Changing a nanobody against a Streptomyces peptidoglycan-binding protein

A tryptophan stood out at this site, its broad ring carried on a helix amid a surface built mostly from loops. It belonged to the target, a peptidoglycan-binding domain-containing protein from Streptomyces, and the binder was a nanobody. Every structure and binding effect here was computed, and none was measured.

Target sequence: MARSESVYDLVAMNLGLDTYEAGNVQQWLMRYWRYAGPLNGVLGPDSWMAFQGCLKARWSYTGAINGEVRSDTVSALQRMLAARRGYTGPIDGVPGTATQAAFKRFASGDGPTAADC

Starting nanobody: QVQLVETGGGLVQAGGSLRLSCAASGNISSMKVLGWFRQAPGKQRELVAAILSDGSTNYADSVKGRFTISRDNTKGSVYLQMNSLKPEDTAVYYCAASSTYVLGPDSSYWGRGTQVTVSS

In silico complex, binder last:
Amino acid sequence: MARSESVYDLVAMNLGLDTYEAGNVQQWLMRYWRYAGPLNGVLGPDSWMAFQGCLKARWSYTGAINGEVRSDTVSALQRMLAARRGYTGPIDGVPGTATQAAFKRFASGDGPTAADC
Amino acid sequence: QVQLVETGGGLVQAGGSLRLSCAASGNISSMKVLGWFRQAPGKQRELVAAILSDGSTNYADSVKGRFTISRDNTKGSVYLQMNSLKPEDTAVYYCAASSTYVLGPDSSYWGRGTQVTVSS
Repeated sequence: MARSESVYDLVAMNLGLDTYEAGNVQQWLMRYWRYAGPLNGVLGPDSWMAFQGCLKARWSYTGAINGEVRSDTVSALQRMLAARRGYTGPIDGVPGTATQAAFKRFASGDGPTAADC
Repeated sequence: QVQLVETGGGLVQAGGSLRLSCAASGNISSMKVLGWFRQAPGKQRELVAAILSDGSTNYADSVKGRFTISRDNTKGSVYLQMNSLKPEDTAVYYCAASSTYVLGPDSSYWGRGTQVTVSS
């Protein structure tokens, strides 16, 4: 019985990443941030909990590690993207098109690195 | 509390079009994301399209170029225009709203769904 599969599929908003890009992020989270879920190209709550761990360690995220992507998670992501991937928009906690474009740069090409967190 | 009701489903021949509507009651203005998911028999529920509060959109690869999500903040409605329908689009379609930027089971509201059936 695939008892929790549908729950993870319901969390399918990758903040603009396609499945390849999201898979790259999941591999990086698995390697460095204790992600233990599937490499399925869908950033679900477990993926976001691992990412929040990175953002808490290096990018001033002060919220709970709970997999809920609210303005505080997005602000920390924007700080990382500003420092590491050329995000030039405001640190406003809203993942608009400029944030999504920078997030795609983070997830594609050479991909995320250990230095990003 | 938000209640979501989908309409516009039905039977359509391949190549045809449908427009799904989702009427929201309650305080929709605080929602960060509105979206459409679908579930075919024996398959997992999957994202079809989402629209954020700033108007930016995301689509599943399988529907890009054929489906368009939109919202009307005045009416508290969200829509899915589905063109060039294929038999593999057959599913129950669910409207969803979330108070967070990622639609999830604990932060989201779901409609009961509307059946879309595409015959060959």

Numbering runs sequentially along each chain, without an antibody scheme. At the start, the nanobody's CDR3 loop reached that tryptophan, target W48, along with V69 and R70. CDR2 met target M13, P95 and Q100, while the framework lay against L10 and A12. Each round changed the parent, meaning the best design up to that point.

Round 1. V102D replaced a CDR3 valine that rested against target W48 and V69. The result was a predicted loss, and the variant could not be placed reliably on the target. Burying a carboxylate among nonpolar side chains probably cost too much, since it would have to shed water.

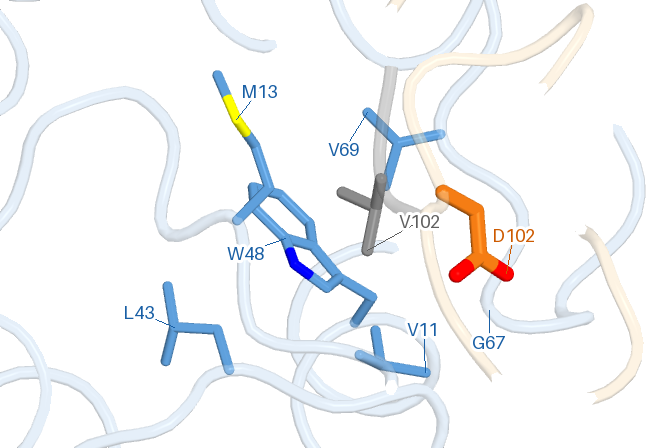
V102D overlaid on the parent's pose near target W48 and V69, with the old side chain gray, the new one orange and target residues blue. Throughout, dashed lines are the polar contacts of just the one model drawn; only those that persist from model to model count as bonds in the text.

Round 2. Y101S removed a CDR3 tyrosine that touched target V69, V74 and P95 and shared a backbone hydrogen bond with V69. Predicted binding was about unchanged, and the parent stayed. The nanobody, however, took a different pose, with the serine hydrogen-bonded to target A36, G37 and D46. The tie therefore did not show that serine could do the tyrosine's job.

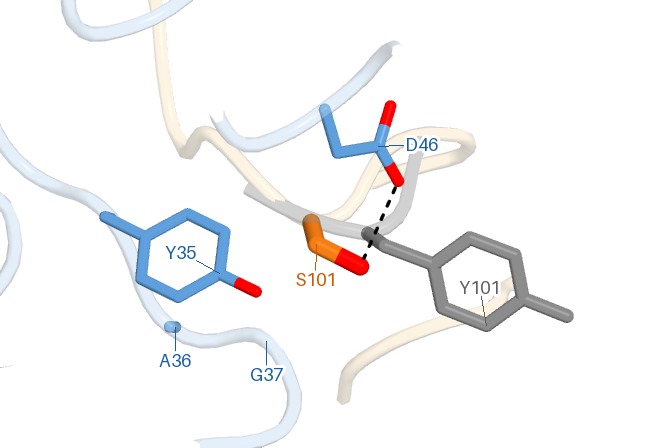
Y101S near target A36, G37 and D46, with the parent overlaid on the new pose.

Round 3. Y101L put leucine in the same spot beside target V69, V74 and P95. This variant was predicted to bind more weakly, and its position was uncertain. Leucine is nonpolar, but it may have lacked the reach and flat face of the ring.

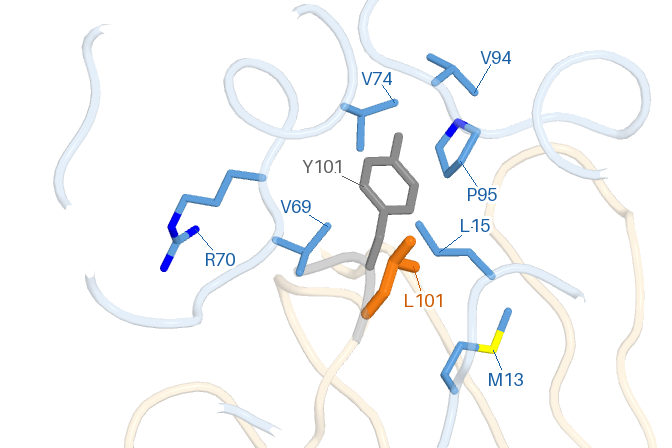
Y101L overlaid on the parent's pose near target V69, V74 and P95.

Round 4. Y101K exchanged the tyrosine, with its contacts to target V69, V74 and P95, for lysine. A predicted loss followed, with no dependable pose. A flexible, charged chain was plausibly a poor match for valine and proline neighbors.

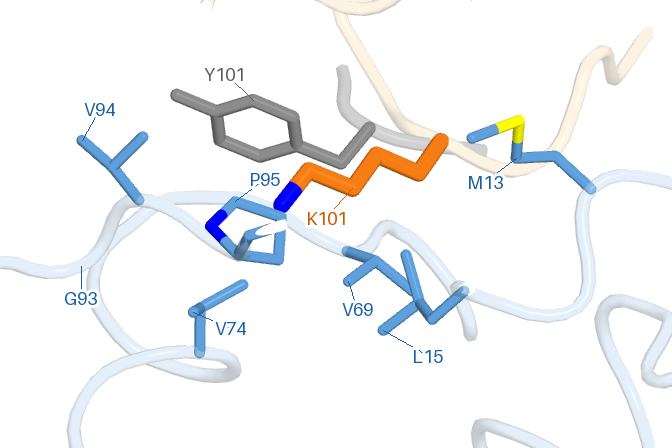
Y101K overlaid on the parent's pose near target V69, V74 and P95.

Round 5. S99M+L103S altered CDR3, where the serine grazed target R70 and the leucine brushed L10, A12 and M13. Predicted binding stayed about level, so the parent was retained. The variant's placement was too uncertain to interpret, and the pair could have hidden opposing effects.

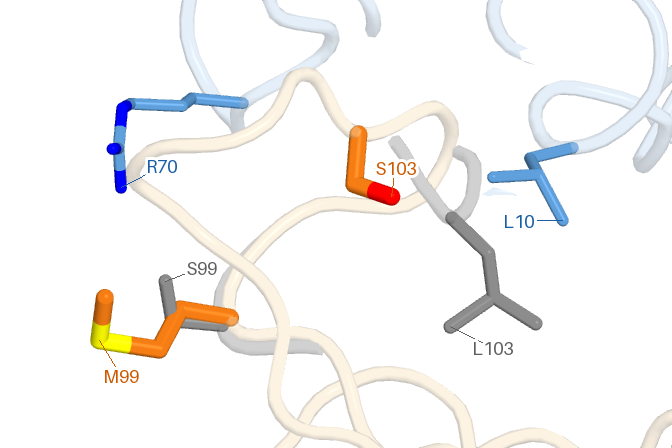
S99M+L103S overlaid on the parent's pose near target L10 and R70.

Round 6. L52N+N58L changed CDR2, where the leucine lay against target M13 and P95 and the asparagine lightly touched M13, G16 and Q100. The pair was predicted to bind more weakly and gave no trustworthy pose. Losing the leucine's nonpolar contact may have mattered, but neither change was tried alone.

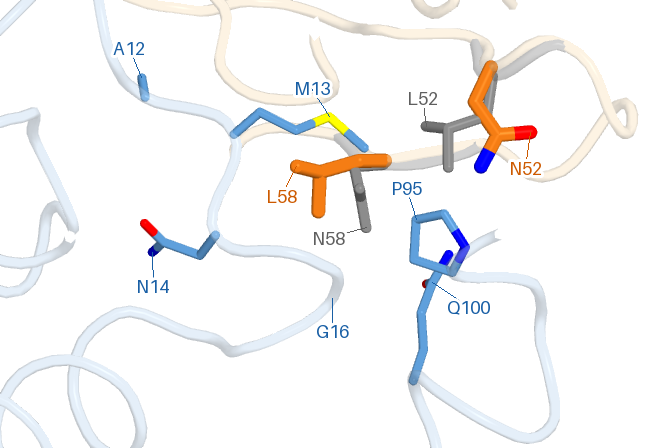
L52N+N58L overlaid on the parent's pose near target M13, P95 and Q100.

Round 7. S99T+G104M replaced the CDR3 serine that grazed target R70 and a glycine with no lasting target contact. Together they brought a predicted gain and were carried forward. The threonine still only grazed R70, while the methionine reached target G44 and P45. That added nonpolar contact was a plausible cause, although the pairing left the credit unassigned.

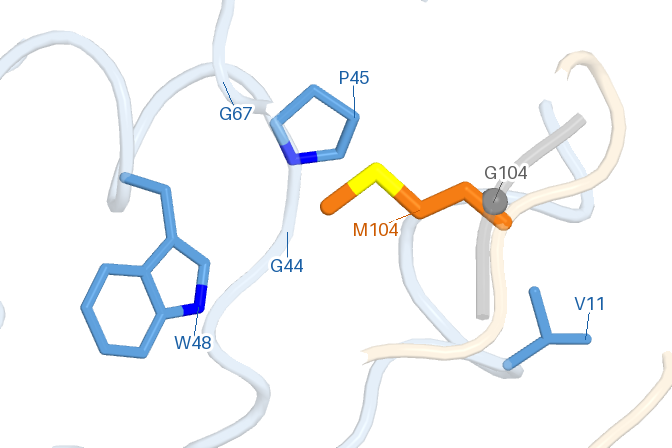
G104M with target G44, P45 and W48.

Round 8. V102N changed the CDR3 valine, which in this parent touched target M13 and V69. The predicted gain was large, and the variant became the parent. Asparagine stayed against V69 and hydrogen-bonded to the backbone of target G67 and V69. Nearby, binder Y101 gained contact with V69 and V74, and binder M104 with G67. A neutral amide can both donate and accept hydrogen bonds, which probably let it secure CDR3 along this target loop.

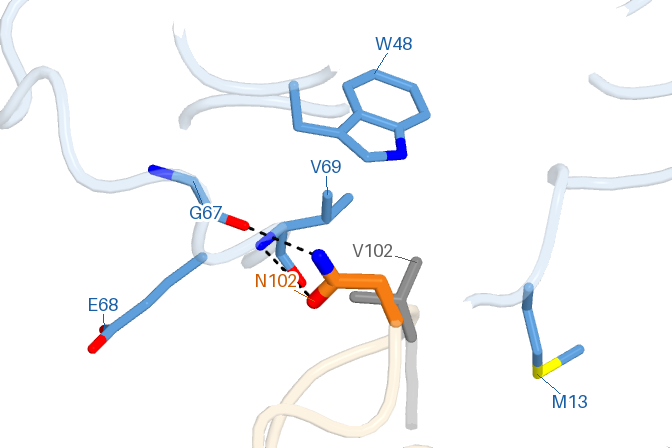
V102N with target M13, G67 and V69.

Round 9. Y101I replaced the tyrosine, now touching target V69, R70, V74 and P95. The variant was predicted to bind much more weakly. Isoleucine kept the backbone hydrogen bond to V69 and the contacts with V69 and P95, but lost R70 and V74. The backbone bond was apparently insufficient without a side chain that spanned the patch.

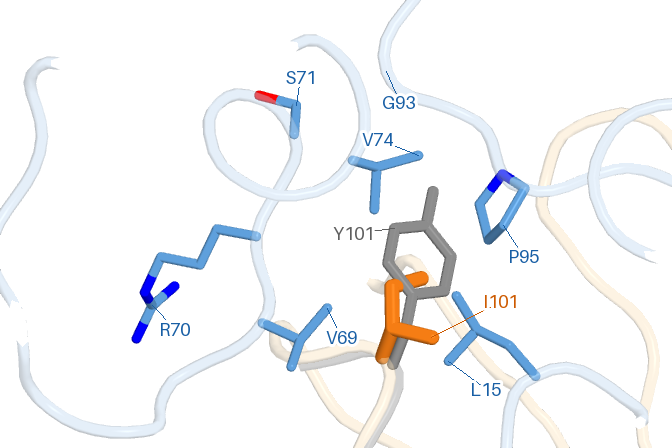
Y101I with target V69, R70, V74 and P95.

Round 10. S56T added a methyl group to a CDR2 serine that skimmed target G96 and T97. This gave a predicted gain and was kept. The threonine settled against G96. Because glycine has no side chain, its backbone probably offered a surface that the slightly larger residue could cover.

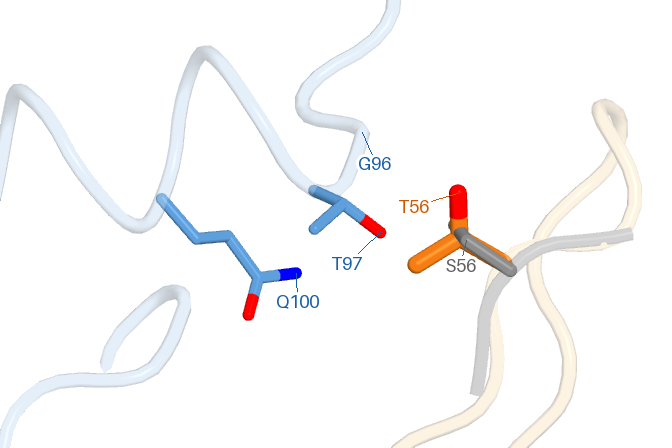
S56T with target G96, T97 and Q100.

Round 11. N102D swapped the CDR3 amide, hydrogen-bonded to the backbone of target G67 and V69, for a carboxylate. A large predicted loss resulted, and no reliable pose emerged. Aspartate has nearly the same shape, but its charged side chain cannot donate a hydrogen bond. As in round 1, the charge itself was probably unwelcome, perhaps more so with target E68 nearby.

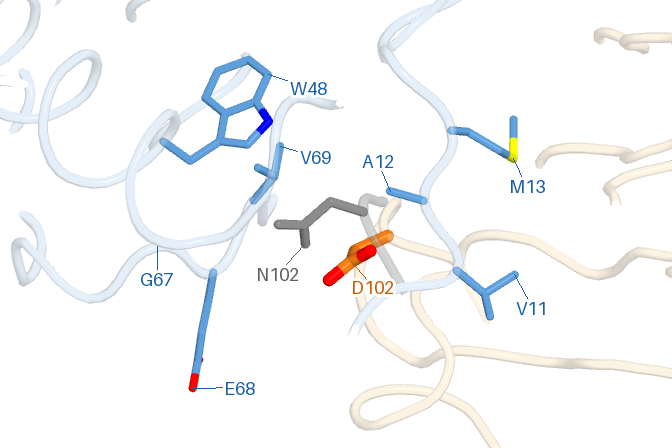
N102D overlaid on the parent's pose near target G67, E68 and V69.

Round 12. A50I enlarged a CDR2 alanine that sat against target M13. The variant was predicted to bind far more weakly and could not be positioned with confidence. The alanine may already have filled the available room, leaving a branched side chain to crowd the methionine.

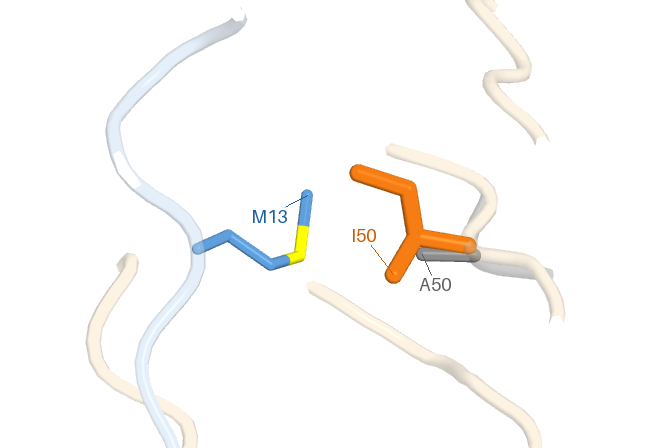
A50I overlaid on the parent's pose beside target M13.

Round 13. L103F put an aromatic ring in place of the CDR3 leucine, which by now lay against target M13. The variant was predicted to bind more tightly and became the parent. The ring only brushed target V11 and M13, so its own contacts did not explain the result. Instead, framework Q44 met target L10, framework L47 met M13, and framework D61 hydrogen-bonded to the backbone of T19. The benefit may have come indirectly, through the seating of the framework.

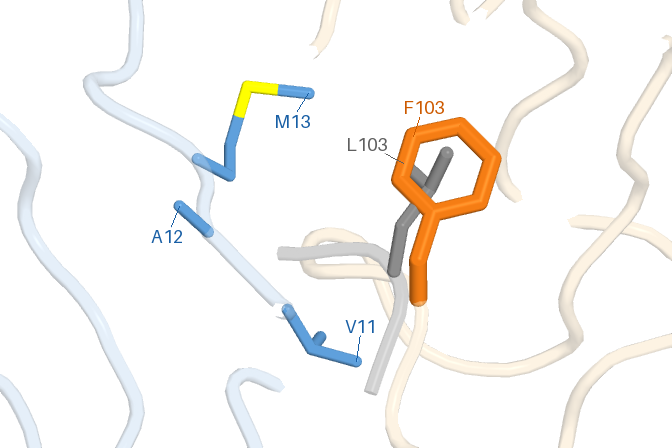
L103F with target V11, A12 and M13.

Round 14. Y101R substituted arginine for the tyrosine lying across target V69, R70, V74 and P95. The predicted loss was large. The nanobody adopted another pose, in which the arginine's backbone hydrogen-bonded to target A36 and G37. Despite its length and flat tip, arginine probably fitted poorly on a largely nonpolar patch bordered by the positive R70.

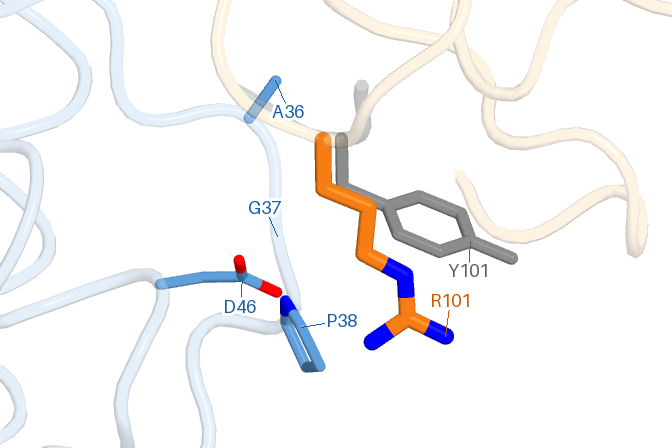
Y101R near target A36 and G37, with the parent overlaid on the new pose.

Round 15. N102Q+P105S lengthened the amide that bonded to target G67 and V69 and removed a CDR3 proline resting on target Y8 and V11. The pair produced a large predicted loss. The pose shifted, the glutamine's backbone bonded to target Q27, and the serine found no stable partner. The framework also lost the contacts of Q44 with target L10 and D61 with target T19. Either the longer amide or the loss of proline's rigidity could have been responsible.

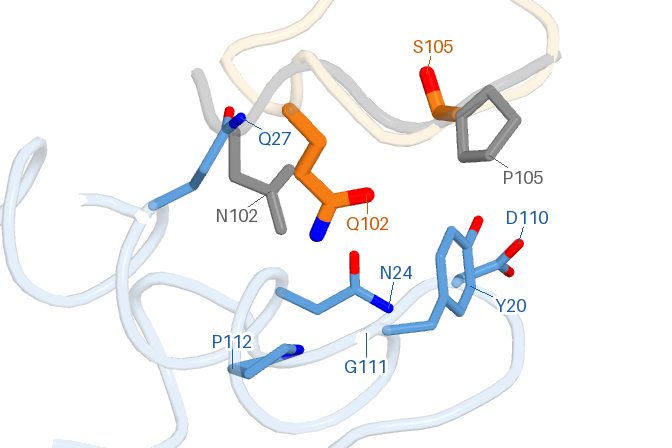
N102Q+P105S near target Y20, N24 and Q27, with the parent overlaid on the new pose.

Round 16. Y101M offered methionine to the tyrosine's partners, target V69, R70, V74 and P95. Binding was predicted to be much weaker. In a different pose, the methionine touched target D46 and shared a backbone hydrogen bond with A36. As with leucine and isoleucine, nonpolar character seemed unable to substitute for the ring's shape.

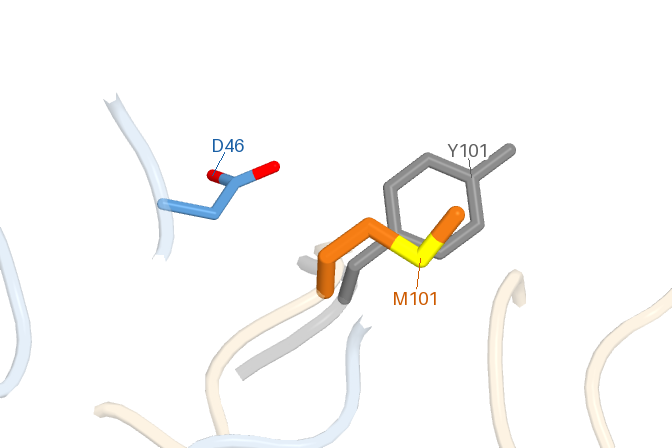
Y101M near target D46, with the parent overlaid on the new pose.

Round 17. Y101D placed aspartate where the tyrosine met target V69, R70, V74 and P95. This was a large predicted loss, with no credible placement. Any attraction to R70 was probably outweighed by losing the ring and bringing charge against nonpolar residues.

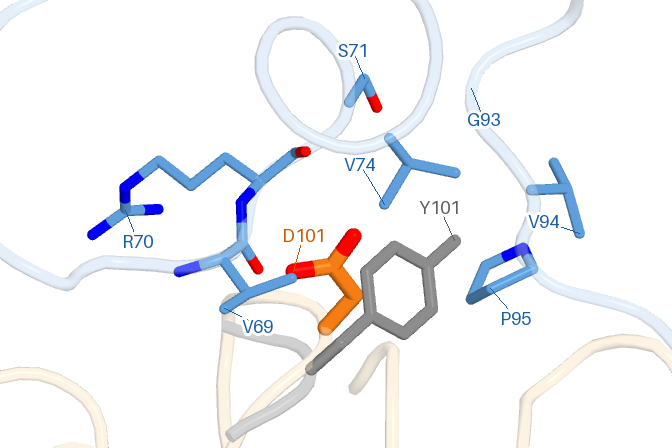
Y101D overlaid on the parent's pose near target V69, R70, V74 and P95.

The best design was the one from round 13, carrying S56T+S99T+V102N+L103F+G104M. It was predicted to bind far more tightly than the starting nanobody, with a confidently modelled interface.

Final nanobody: QVQLVETGGGLVQAGGSLRLSCAASGNISSMKVLGWFRQAPGKQRELVAAILSDGTTNYADSVKGRFTISRDNTKGSVYLQMNSLKPEDTAVYYCAASTTYNFMPDSSYWGRGTQVTVSS

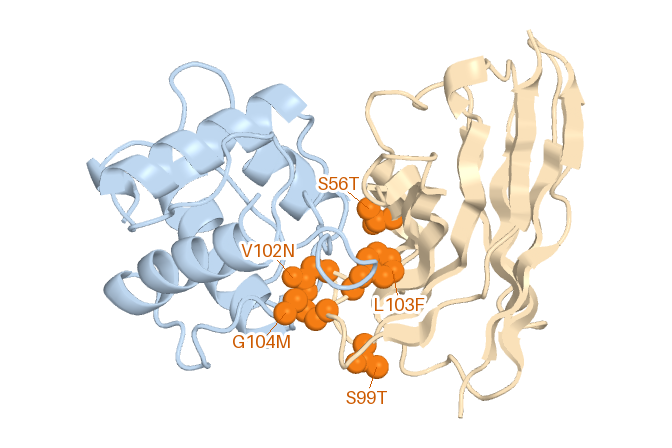
The final complex, with the target pale blue, the binder pale orange and side chains that differ from the start as orange spheres.

What did this target want? The predictions favored a CDR3 fitted closely to the loop around target V69. Binder position 101 was best served by tyrosine, spanning target V69, R70, V74 and P95, though no other aromatic was tried. Position 102 favored asparagine, a short neutral amide that bonded to the target backbone.

Around that core, the favored design had methionine at 104 against target P45, G67 and E68, and proline at 105 against Y8 and V11, although neither was tested alone. Phenylalanine at 103 accompanied added framework contact with target L10, M13 and T19. In CDR2, the predictions favored a small alanine at 50 and threonine at 56, with L52 retained against target P95 and N58 bonded to Q100.

They argued against charged or aliphatic replacements at 101, a carboxylate at 102, and branched bulk at 50 beside target M13.